# Fitting a minibinder to a bacterial luciferase domain

The surface this binder covers is a stretch of strands and loops, with a short piece of helix, on a luciferase domain-containing protein from the bacterial candidate phyla. The binder is a 79-residue minibinder.

Target sequence: MACARLSMAECRRSTPMSRRFRGMGKGRKTRRALERGGAGPAQQINEAVADWPSVRITPMFGRWGYFVGETLFACFPLRQKERDLWVRLTPDDQRRALVDTRIRPHRRFSRRGWVELDVEGAEDLGRAVRWLRRAYAAATRRPPDATAADR

Starting binder: MKAWVRVAGARDGIFDVYTEDGRDIMLDVEPSEISPAEVERLRRMMEERGPVEVEVEDDADDDEIDREAIATLRRALLQ

This is the structural model for those sequences.
Amino acid sequence: MACARLSMAECRRSTPMSRRFRGMGKGRKTRRALERGGAGPAQQINEAVADWPSVRITPMFGRWGYFVGETLFACFPLRQKERDLWVRLTPDDQRRALVDTRIRPHRRFSRRGWVELDVEGAEDLGRAVRWLRRAYAAATRRPPDATAADR
Amino acid sequence: MKAWVRVAGARDGIFDVYTEDGRDIMLDVEPSEISPAEVERLRRMMEERGPVEVEVEDDADDDEIDREAIATLRRALLQ
């Protein structure tokens, strides 16, 4: 279940429809339904990760931020014209991801494990979720070595 | 031009920067530049006063923006 606070921020604008979207698959049938239903890529990503343990979805300037605890593992643009998902991977996963030509090194923080991939439709979403899960796993395991999270 | 900075991930020293010309810049700050305790102070200050405003050259690249943002944040901590 998505955090109620995130829903409340969106509720002022629209969230009642999330109740009738139980079933999930209805809005994904066609490109046109996606465009009309407000089920844009950001909402689909948010729904895909919302129930992962300890995930927090919080807006940043211009982007959704995806955190586990206080560790950012991904972000995705709020603006419709941009569709590049950023995910932070371990060096090994980054090398594996970059074999896929649809995935590219992050424009500034590639050496810190970040990559970029576009998310427009259902085929992109599946790929995105796979790498989001890897980024989530990395963030969960990443020791905050300078500030070791007390477990 | 103007940019605005806020804390996005307090435990990791992640700051969110937005510039007047529309760039979204994620800033990943080393603890030696701004300590975790200082990041938490900045987070609290920003909750009360909003994002910190930074002045940069109109043609600043991302590295210059990073340096100016960090310098401005350190000045804010002195107040």
């Amino acid at each position: 279940m998505a955090c109620a606070r995130l829903s409340m921020a969106e509720c002022r604008r629209s969230t009642p429809m999330s109740r009738r979207f139980r079933g999930m698959g209805k809005g994904r049938k066609t490109r046109r339904a996606l465009e009309r239903g407000g089920a844009g890529p950001a909402q689909q990503i948010n729904e895909a990760v919302a129930d992962w343990p300890s995930v927090r979805i919080t807006p940043m300037f211009g982007r959704w931020g995806y955190f586990v605890g206080e560790t950012l593992f991904a972000c995705f643009p709020l603006r419709q014209k941009e569709r590049d998902l950023w995910v932070r991977l371990t060096p090994d996963d980054q090398r594996r991801a970059l074999v896929d030509t649809r995935i590219r090194p992050h424009r500034r923080f590639s050496r810190r494990g970040w990559v970029e991939l576009d998310v427009e439709g259902a085929e992109d979403l599946g790929r995105a979720v796979r790498w989001l899960r890897r980024a989530y796993a990395a963030a969960t395991r990443r020791p905050p070595d300078a500030t070791a999270a007390d477990r | 031009m103007k940019a605005w900075v806020r804390v996005a991930g307090a435990r990791d020293g992640i700051f969110d920067v937005y510039t007047e010309d529309g760039r979204d810049i994620m800033l990943d700050v080393e603890p030696s530049e701004i300590s975790p305790a200082e990041v938490e102070r900045l987070r609290r200050m920003m909750e009360e006063r909003g994002p910190v405003e930074v002045e940069v050259e109109d043609d600043a690249d991302d590295d210059e923006i990073d340096r100016e943002a960090i310098a401005t944040l350190r000045r804010a901590l002195l107040q």

Every structure here, and every gain, loss or tie, is a computational estimate rather than a measurement. All mutations are in the binder. Each mutant is built from and compared with the reference, meaning the best design so far. At first that is the starting binder, which cannot be placed on the target with confidence.

## The binder's sheet and its surroundings

After E47→D, how well does this binder bind? Probably about as well as before. The mutation shortens an acidic side chain in the first helix by one carbon and keeps its charge. Neither version docks convincingly, and the starting binder remains the reference.

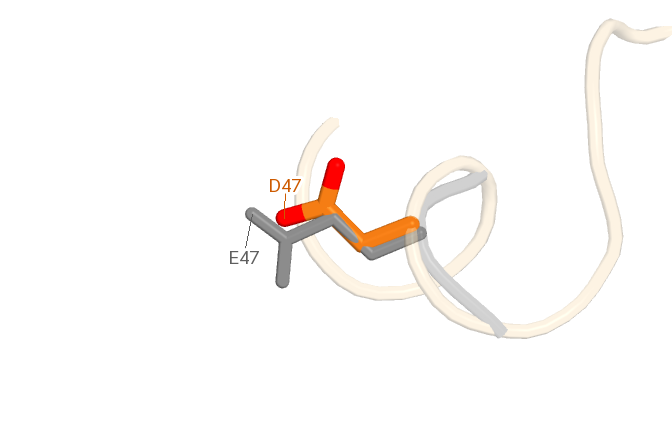
E47→D, with the old binder laid onto the new pose, the old side chain gray, the new one orange, and no target residue (blue in these close-ups) near enough to draw. In every panel, a dashed line is a polar contact in that particular model; the discussion ignores those that don't recur across predictions.

Does R6→P make a better or a worse binder? A worse one, by prediction. There are no reliable contacts to compare, but proline lacks the backbone NH that strands use for pairing, so it may disturb the first strand. R6 stays.

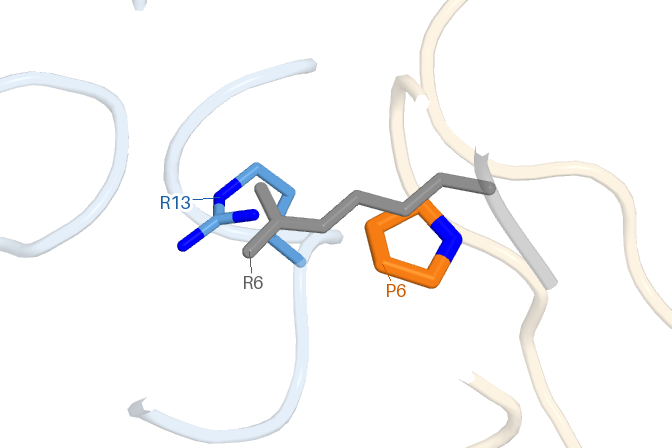
R6→P near target R13, with the old binder laid onto the new pose.

What's the verdict on P31→F? Unfavourable, with weaker predicted binding. A large aromatic side chain replaces a loop proline, and the binder still finds no definite position. The loop may miss proline's rigidity, though no contact confirms this.

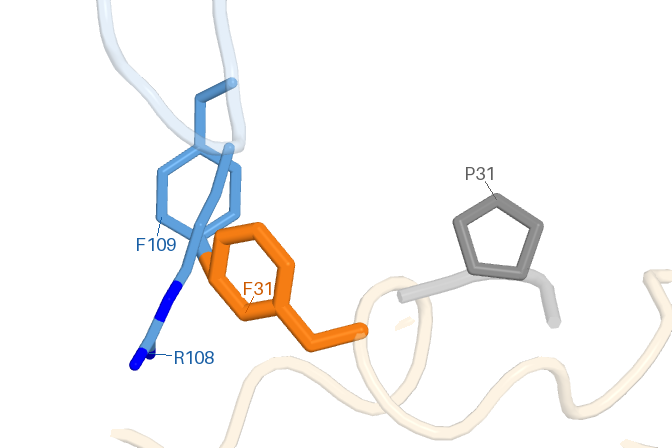
P31→F near target R108 and F109, with the old binder laid onto the new pose.

How well does the binder bind after I14→D? Probably less well. Isoleucine is hydrophobic and suits a strand, whereas aspartate is charged and generally a poor strand former. That may be the cost in the second strand, but both poses are too uncertain to tell.

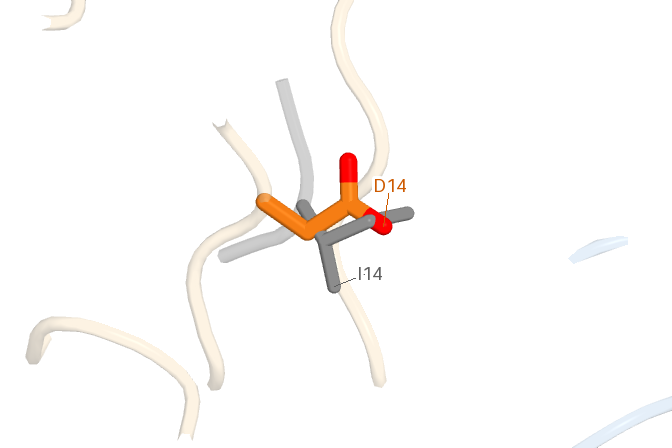
I14→D, with the old binder laid onto the new pose and no target residue within drawing range.

Is M26→Y a change for the better or the worse? For the worse, as modelled. A flexible, nonpolar side chain in the third strand becomes a rigid ring with a hydroxyl. No trustworthy pose emerges to explain the drop, and methionine is kept.

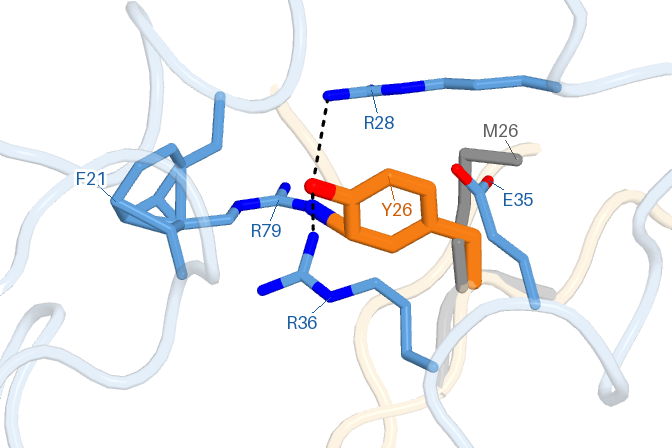
M26→Y near target F21, R28, E35, R36 and R79, with the old binder laid onto the new pose.

And the verdict on M26→F? Neutral, with predicted binding about unchanged. The docking remains uncertain. Since phenylalanine is tyrosine without the hydroxyl, the two mutants suggest that this position tolerates a ring more readily than an added polar group. The reference keeps M26.

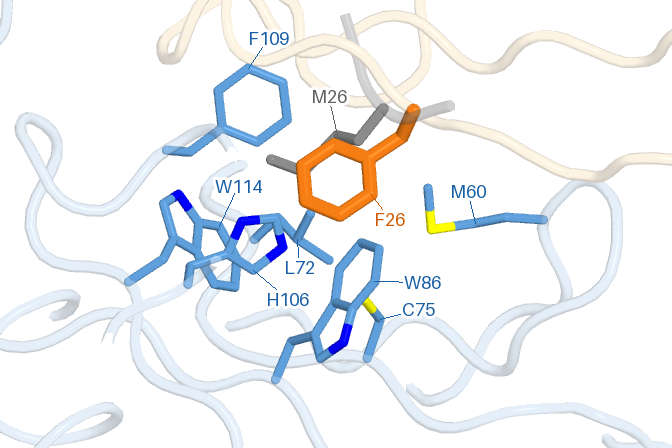
M26→F among target M60, L72, C75, W86, H106, F109 and W114.

## Strands, loops and the second helix

After R6→S, V17→L and D66→E together, how well does it bind? Probably less well than the reference. The first strand loses a positive charge, the second loses a strand-friendly valine, and an acid in the second helix grows longer. With no dependable pose, the loss cannot be traced to any one mutation.

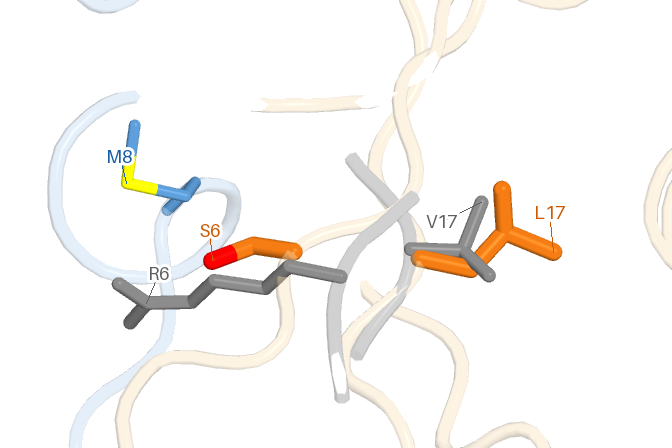
R6→S and V17→L near target M8, with the old binder laid onto the new pose.

Do R6→L, D24→K and D62→E add up to a better or a worse binder? A worse one, the prediction says. Reversing the charge at position 24 in the third strand could be unwelcome on such an arginine-rich target. But the first strand and second helix change too, and there are no firm contacts to separate the effects.

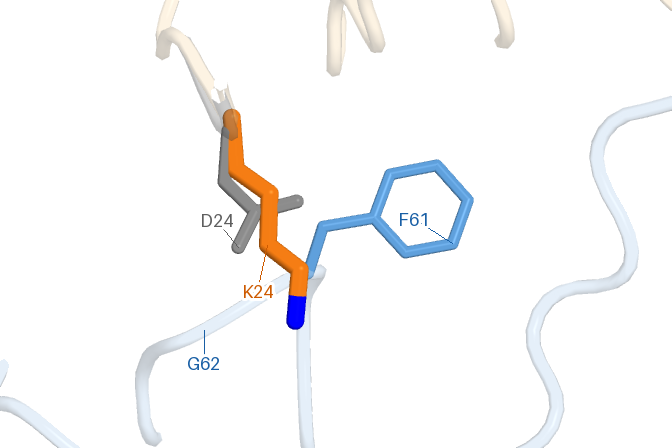
D24→K near target F61 and G62, with the old binder laid onto the new pose.

What's the verdict on D12→L? Unfavourable: binding is expected to weaken. A small acid in the loop before the second strand becomes hydrophobic. The placement stays unresolved, so it is only an inference that the loop needs its charge or aspartate's aptitude for turns.

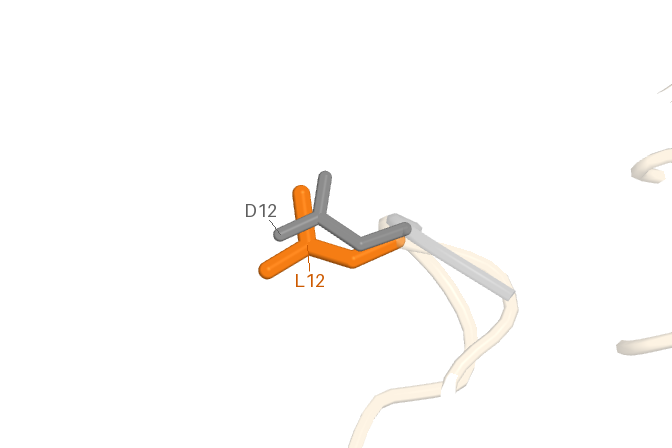
D12→L, with the old binder laid onto the new pose and no target residue close by.

How does binding fare with R6→I, D12→S and I14→V? It is probably weaker. Isoleucine and valine both suit strands, and serine suits loops, but the mutant gives up two charged side chains and trims a hydrophobic one. Again no clear pose shows which change matters.

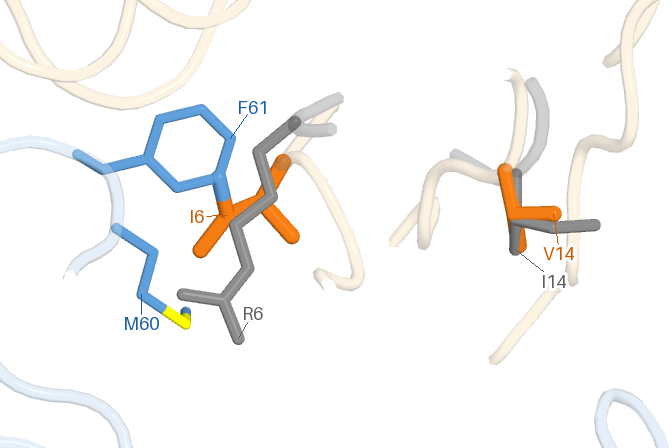
R6→I and I14→V near target M60 and F61, with the old binder laid onto the new pose.

Does E30→D help or hurt? It is predicted to hurt. The loop after the third strand keeps its negative charge on a shorter side chain. Reach may matter here, although neither design docks firmly enough to show a partner.

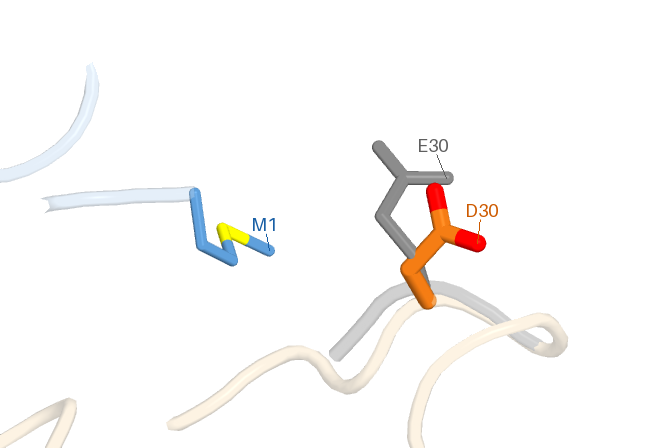
E30→D near target M1, with the old binder laid onto the new pose.

Where does D12→Q come out? Behind the reference, with weaker computed binding and still no settled pose. Glutamine is polar but uncharged, and like leucine it falls short of aspartate, so polarity alone seems insufficient in this loop. The starting binder is still the reference.

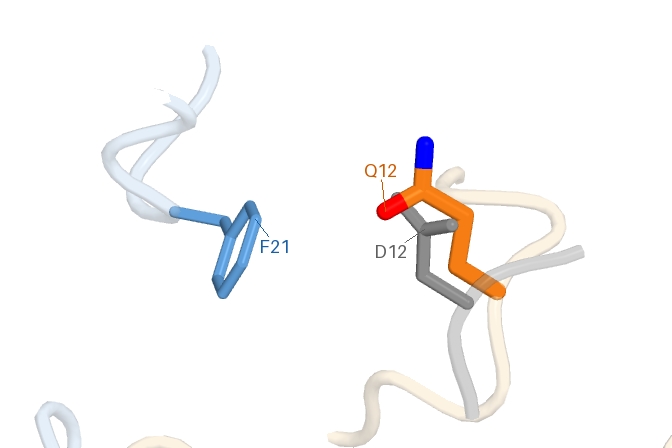
D12→Q near target F21, with the old binder laid onto the new pose.

## The two helices

After D66→A, how well does this binder bind? Probably better than before. The binder now takes a confident pose, in which A66 of the second helix just grazes target R108. So faint a contact hardly explains the gain; alanine favors helices more than aspartate does and may steady this one. This mutant becomes the reference.

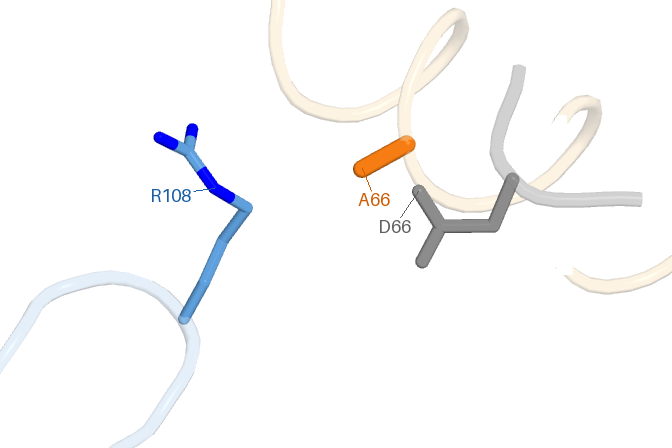
D66→A beside target R108.

On this background, does E47→D make a better or a worse binder? A far worse one, by prediction. E47 has no consistent contact with the target, yet with D47 the confident pose disappears. Contacts do not explain this. Aspartate may weaken the first helix, a cost that could have gone unseen earlier, when there was no pose to lose. E47 stays.

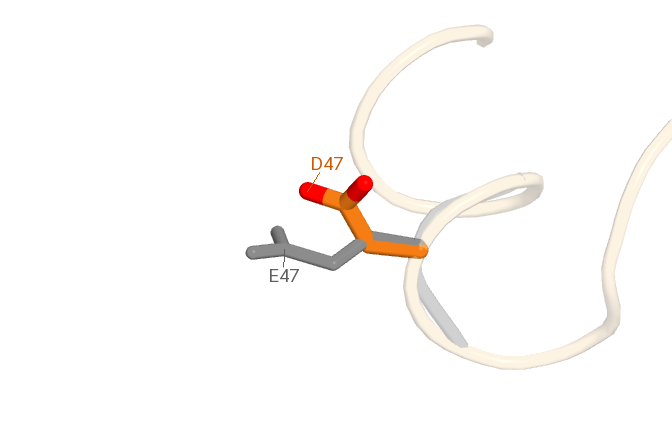
E47→D, with the mutant laid onto the earlier design's pose and no target residue near enough to draw.

## The face of the sheet

What's the verdict on Y18→K? Very favourable: predicted binding improves greatly. Y18, in the second strand, makes no lasting contact with the target, whereas K18 packs against target F61. Lysine's flexible hydrocarbon stem can lie along an aromatic ring, which plausibly accounts for the gain. It comes even though binder D12 loses its salt bridge to target R142. K18 joins A66 in the new reference.

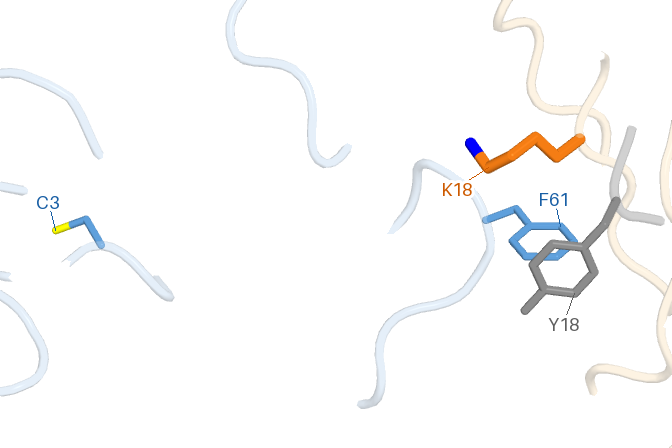
Y18→K with target C3 and F61.

How well does it bind after V29→S? Probably less well. V29, in the third strand, only brushes target R112, while S29 forms a backbone hydrogen bond to that residue. The new bond does not bring a better outcome, perhaps because serine supports the strand less well than branched, hydrophobic valine. V29 is retained.

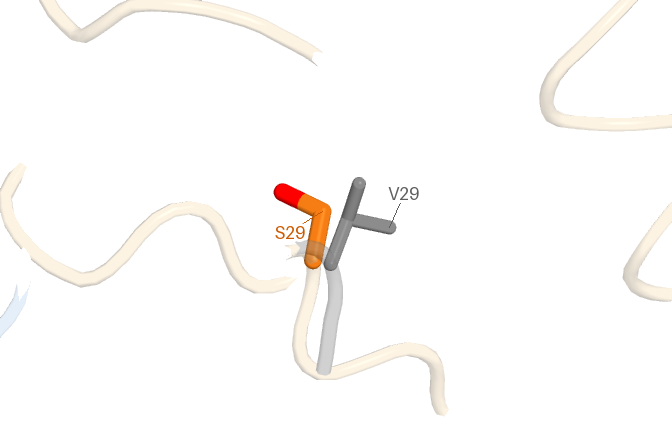
V29→S, with no target residue within drawing range.

Do R6→M, V17→Y and D28→T make a better or a worse binder? A much worse one, as computed, and the pose is no longer reliable. In the reference, binder R6 rests on target F61, and binder V17 lightly touches the same ring. Binder D28, in the third strand, forms salt bridges with target R88 and R112, packs against F109 and R112, and hydrogen-bonds to W114.

Threonine cannot form those salt bridges, which makes D28→T a natural suspect. It is never tried alone, however, and the other mutations both alter side chains at target F61. None is carried forward.

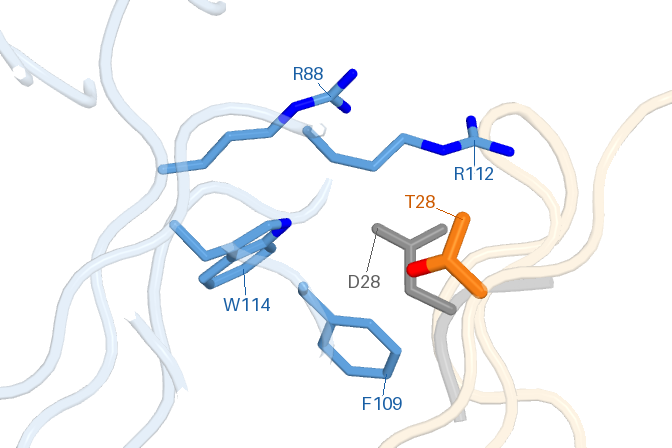
D28→T with target R88, F109, R112 and W114.

## The second helix and second strand

What's the verdict on D62→E alone? Unfavourable, with weaker predicted binding. D62, in the second helix, scarcely reaches target R108. The longer E62 forms a salt bridge with it, and binder A66 now packs against it too. Elsewhere, though, binder D12 loses its packing on target T71. The gain at one spot may come at the expense of the fit at another, and the reference is unchanged.

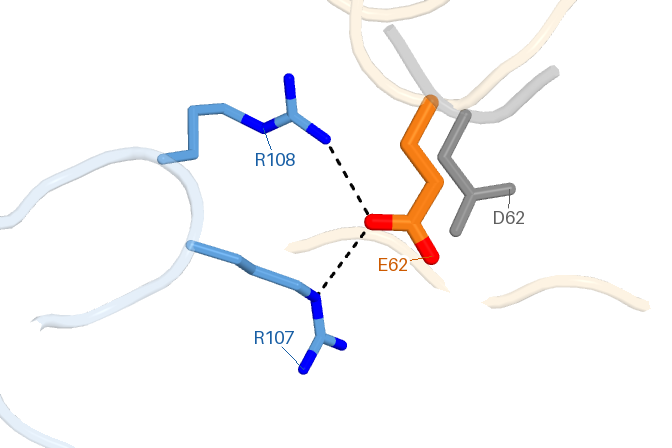
D62→E with target R107 and R108.

After K18→R, D62→E and A66→D together, how well does the binder bind? Probably better than before. R18 packs against target F61, as K18 does. Where D62 and A66 only skim target R108, E62 and the restored D66 each pack against it and form a salt bridge. Binder L27 gives up its packing on target F109.

Surrounding an arginine with acids is a plausible benefit, as is arginine's flat end group beside an aromatic ring, but no single mutation can take the credit. E62 alone is a predicted loss and removing D66 is earlier a predicted gain, so their value appears to depend on the rest of the binder. This mutant becomes the reference.

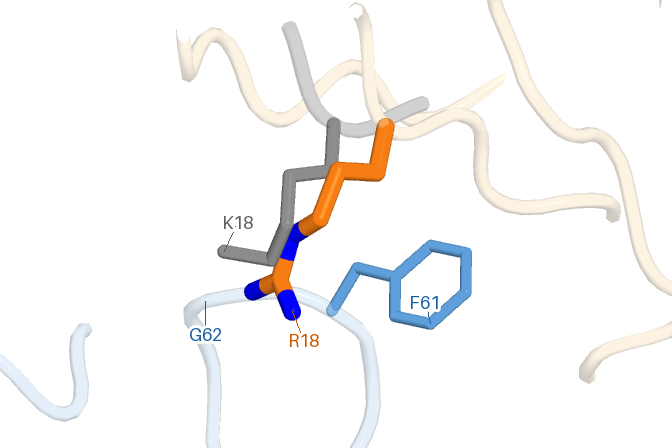
K18→R with target F61 and G62.

## The interface as a whole

That last mutant is the best design overall, with a confident modelled interface and far better predicted binding than the start. It differs from the starting binder only by Y18→R and D62→E.

Final binder: MKAWVRVAGARDGIFDVRTEDGRDIMLDVEPSEISPAEVERLRRMMEERGPVEVEVEDDADEDEIDREAIATLRRALLQ

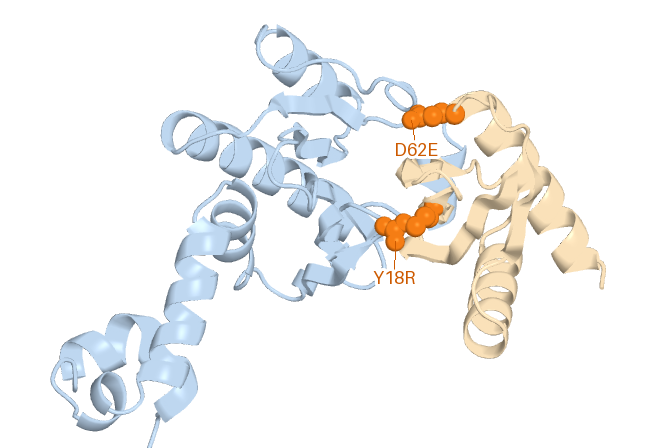
The final complex, with the target pale blue, the binder pale orange, and side chains that differ from the start shown as orange spheres.

What does this target want from a binder? The predictions favor a sheet that covers its hydrophobic residues, bordered by acids that meet its arginines.

Target F61 is a hub, with binder R6, D16, R18 and D24 packed against it and D16 hydrogen-bonding to its backbone. Position 18 is best served by a long, basic side chain, lysine or arginine, in place of tyrosine. Nonpolar side chains suit positions 14 and 26: binder I14 lies on target L72, and binder M26 sits against target M60, W86, F109 and W114.

Around this center, the modelled salt bridges join binder D12 to target R88 and R142, D24 to R79, D28 to R112, and E30 to R112 and R151. Binder D28 also hydrogen-bonds to target W114. In the second helix, binder E62, D63 and D66 converge on target R108. Further packing comes from binder R11 on target E70 and P144, and binder P36 on target D145.

The predictions argue against neutralizing D12, shortening E30 or E47, and introducing proline at 6, aspartate at 14, tyrosine at 26, serine at 29 or phenylalanine at 31. They also counsel caution with D24 and D28, although these are only changed alongside other residues. Above all, they favor acids placed to suit the whole interface, since an added salt bridge or hydrogen bond can still accompany weaker predicted binding.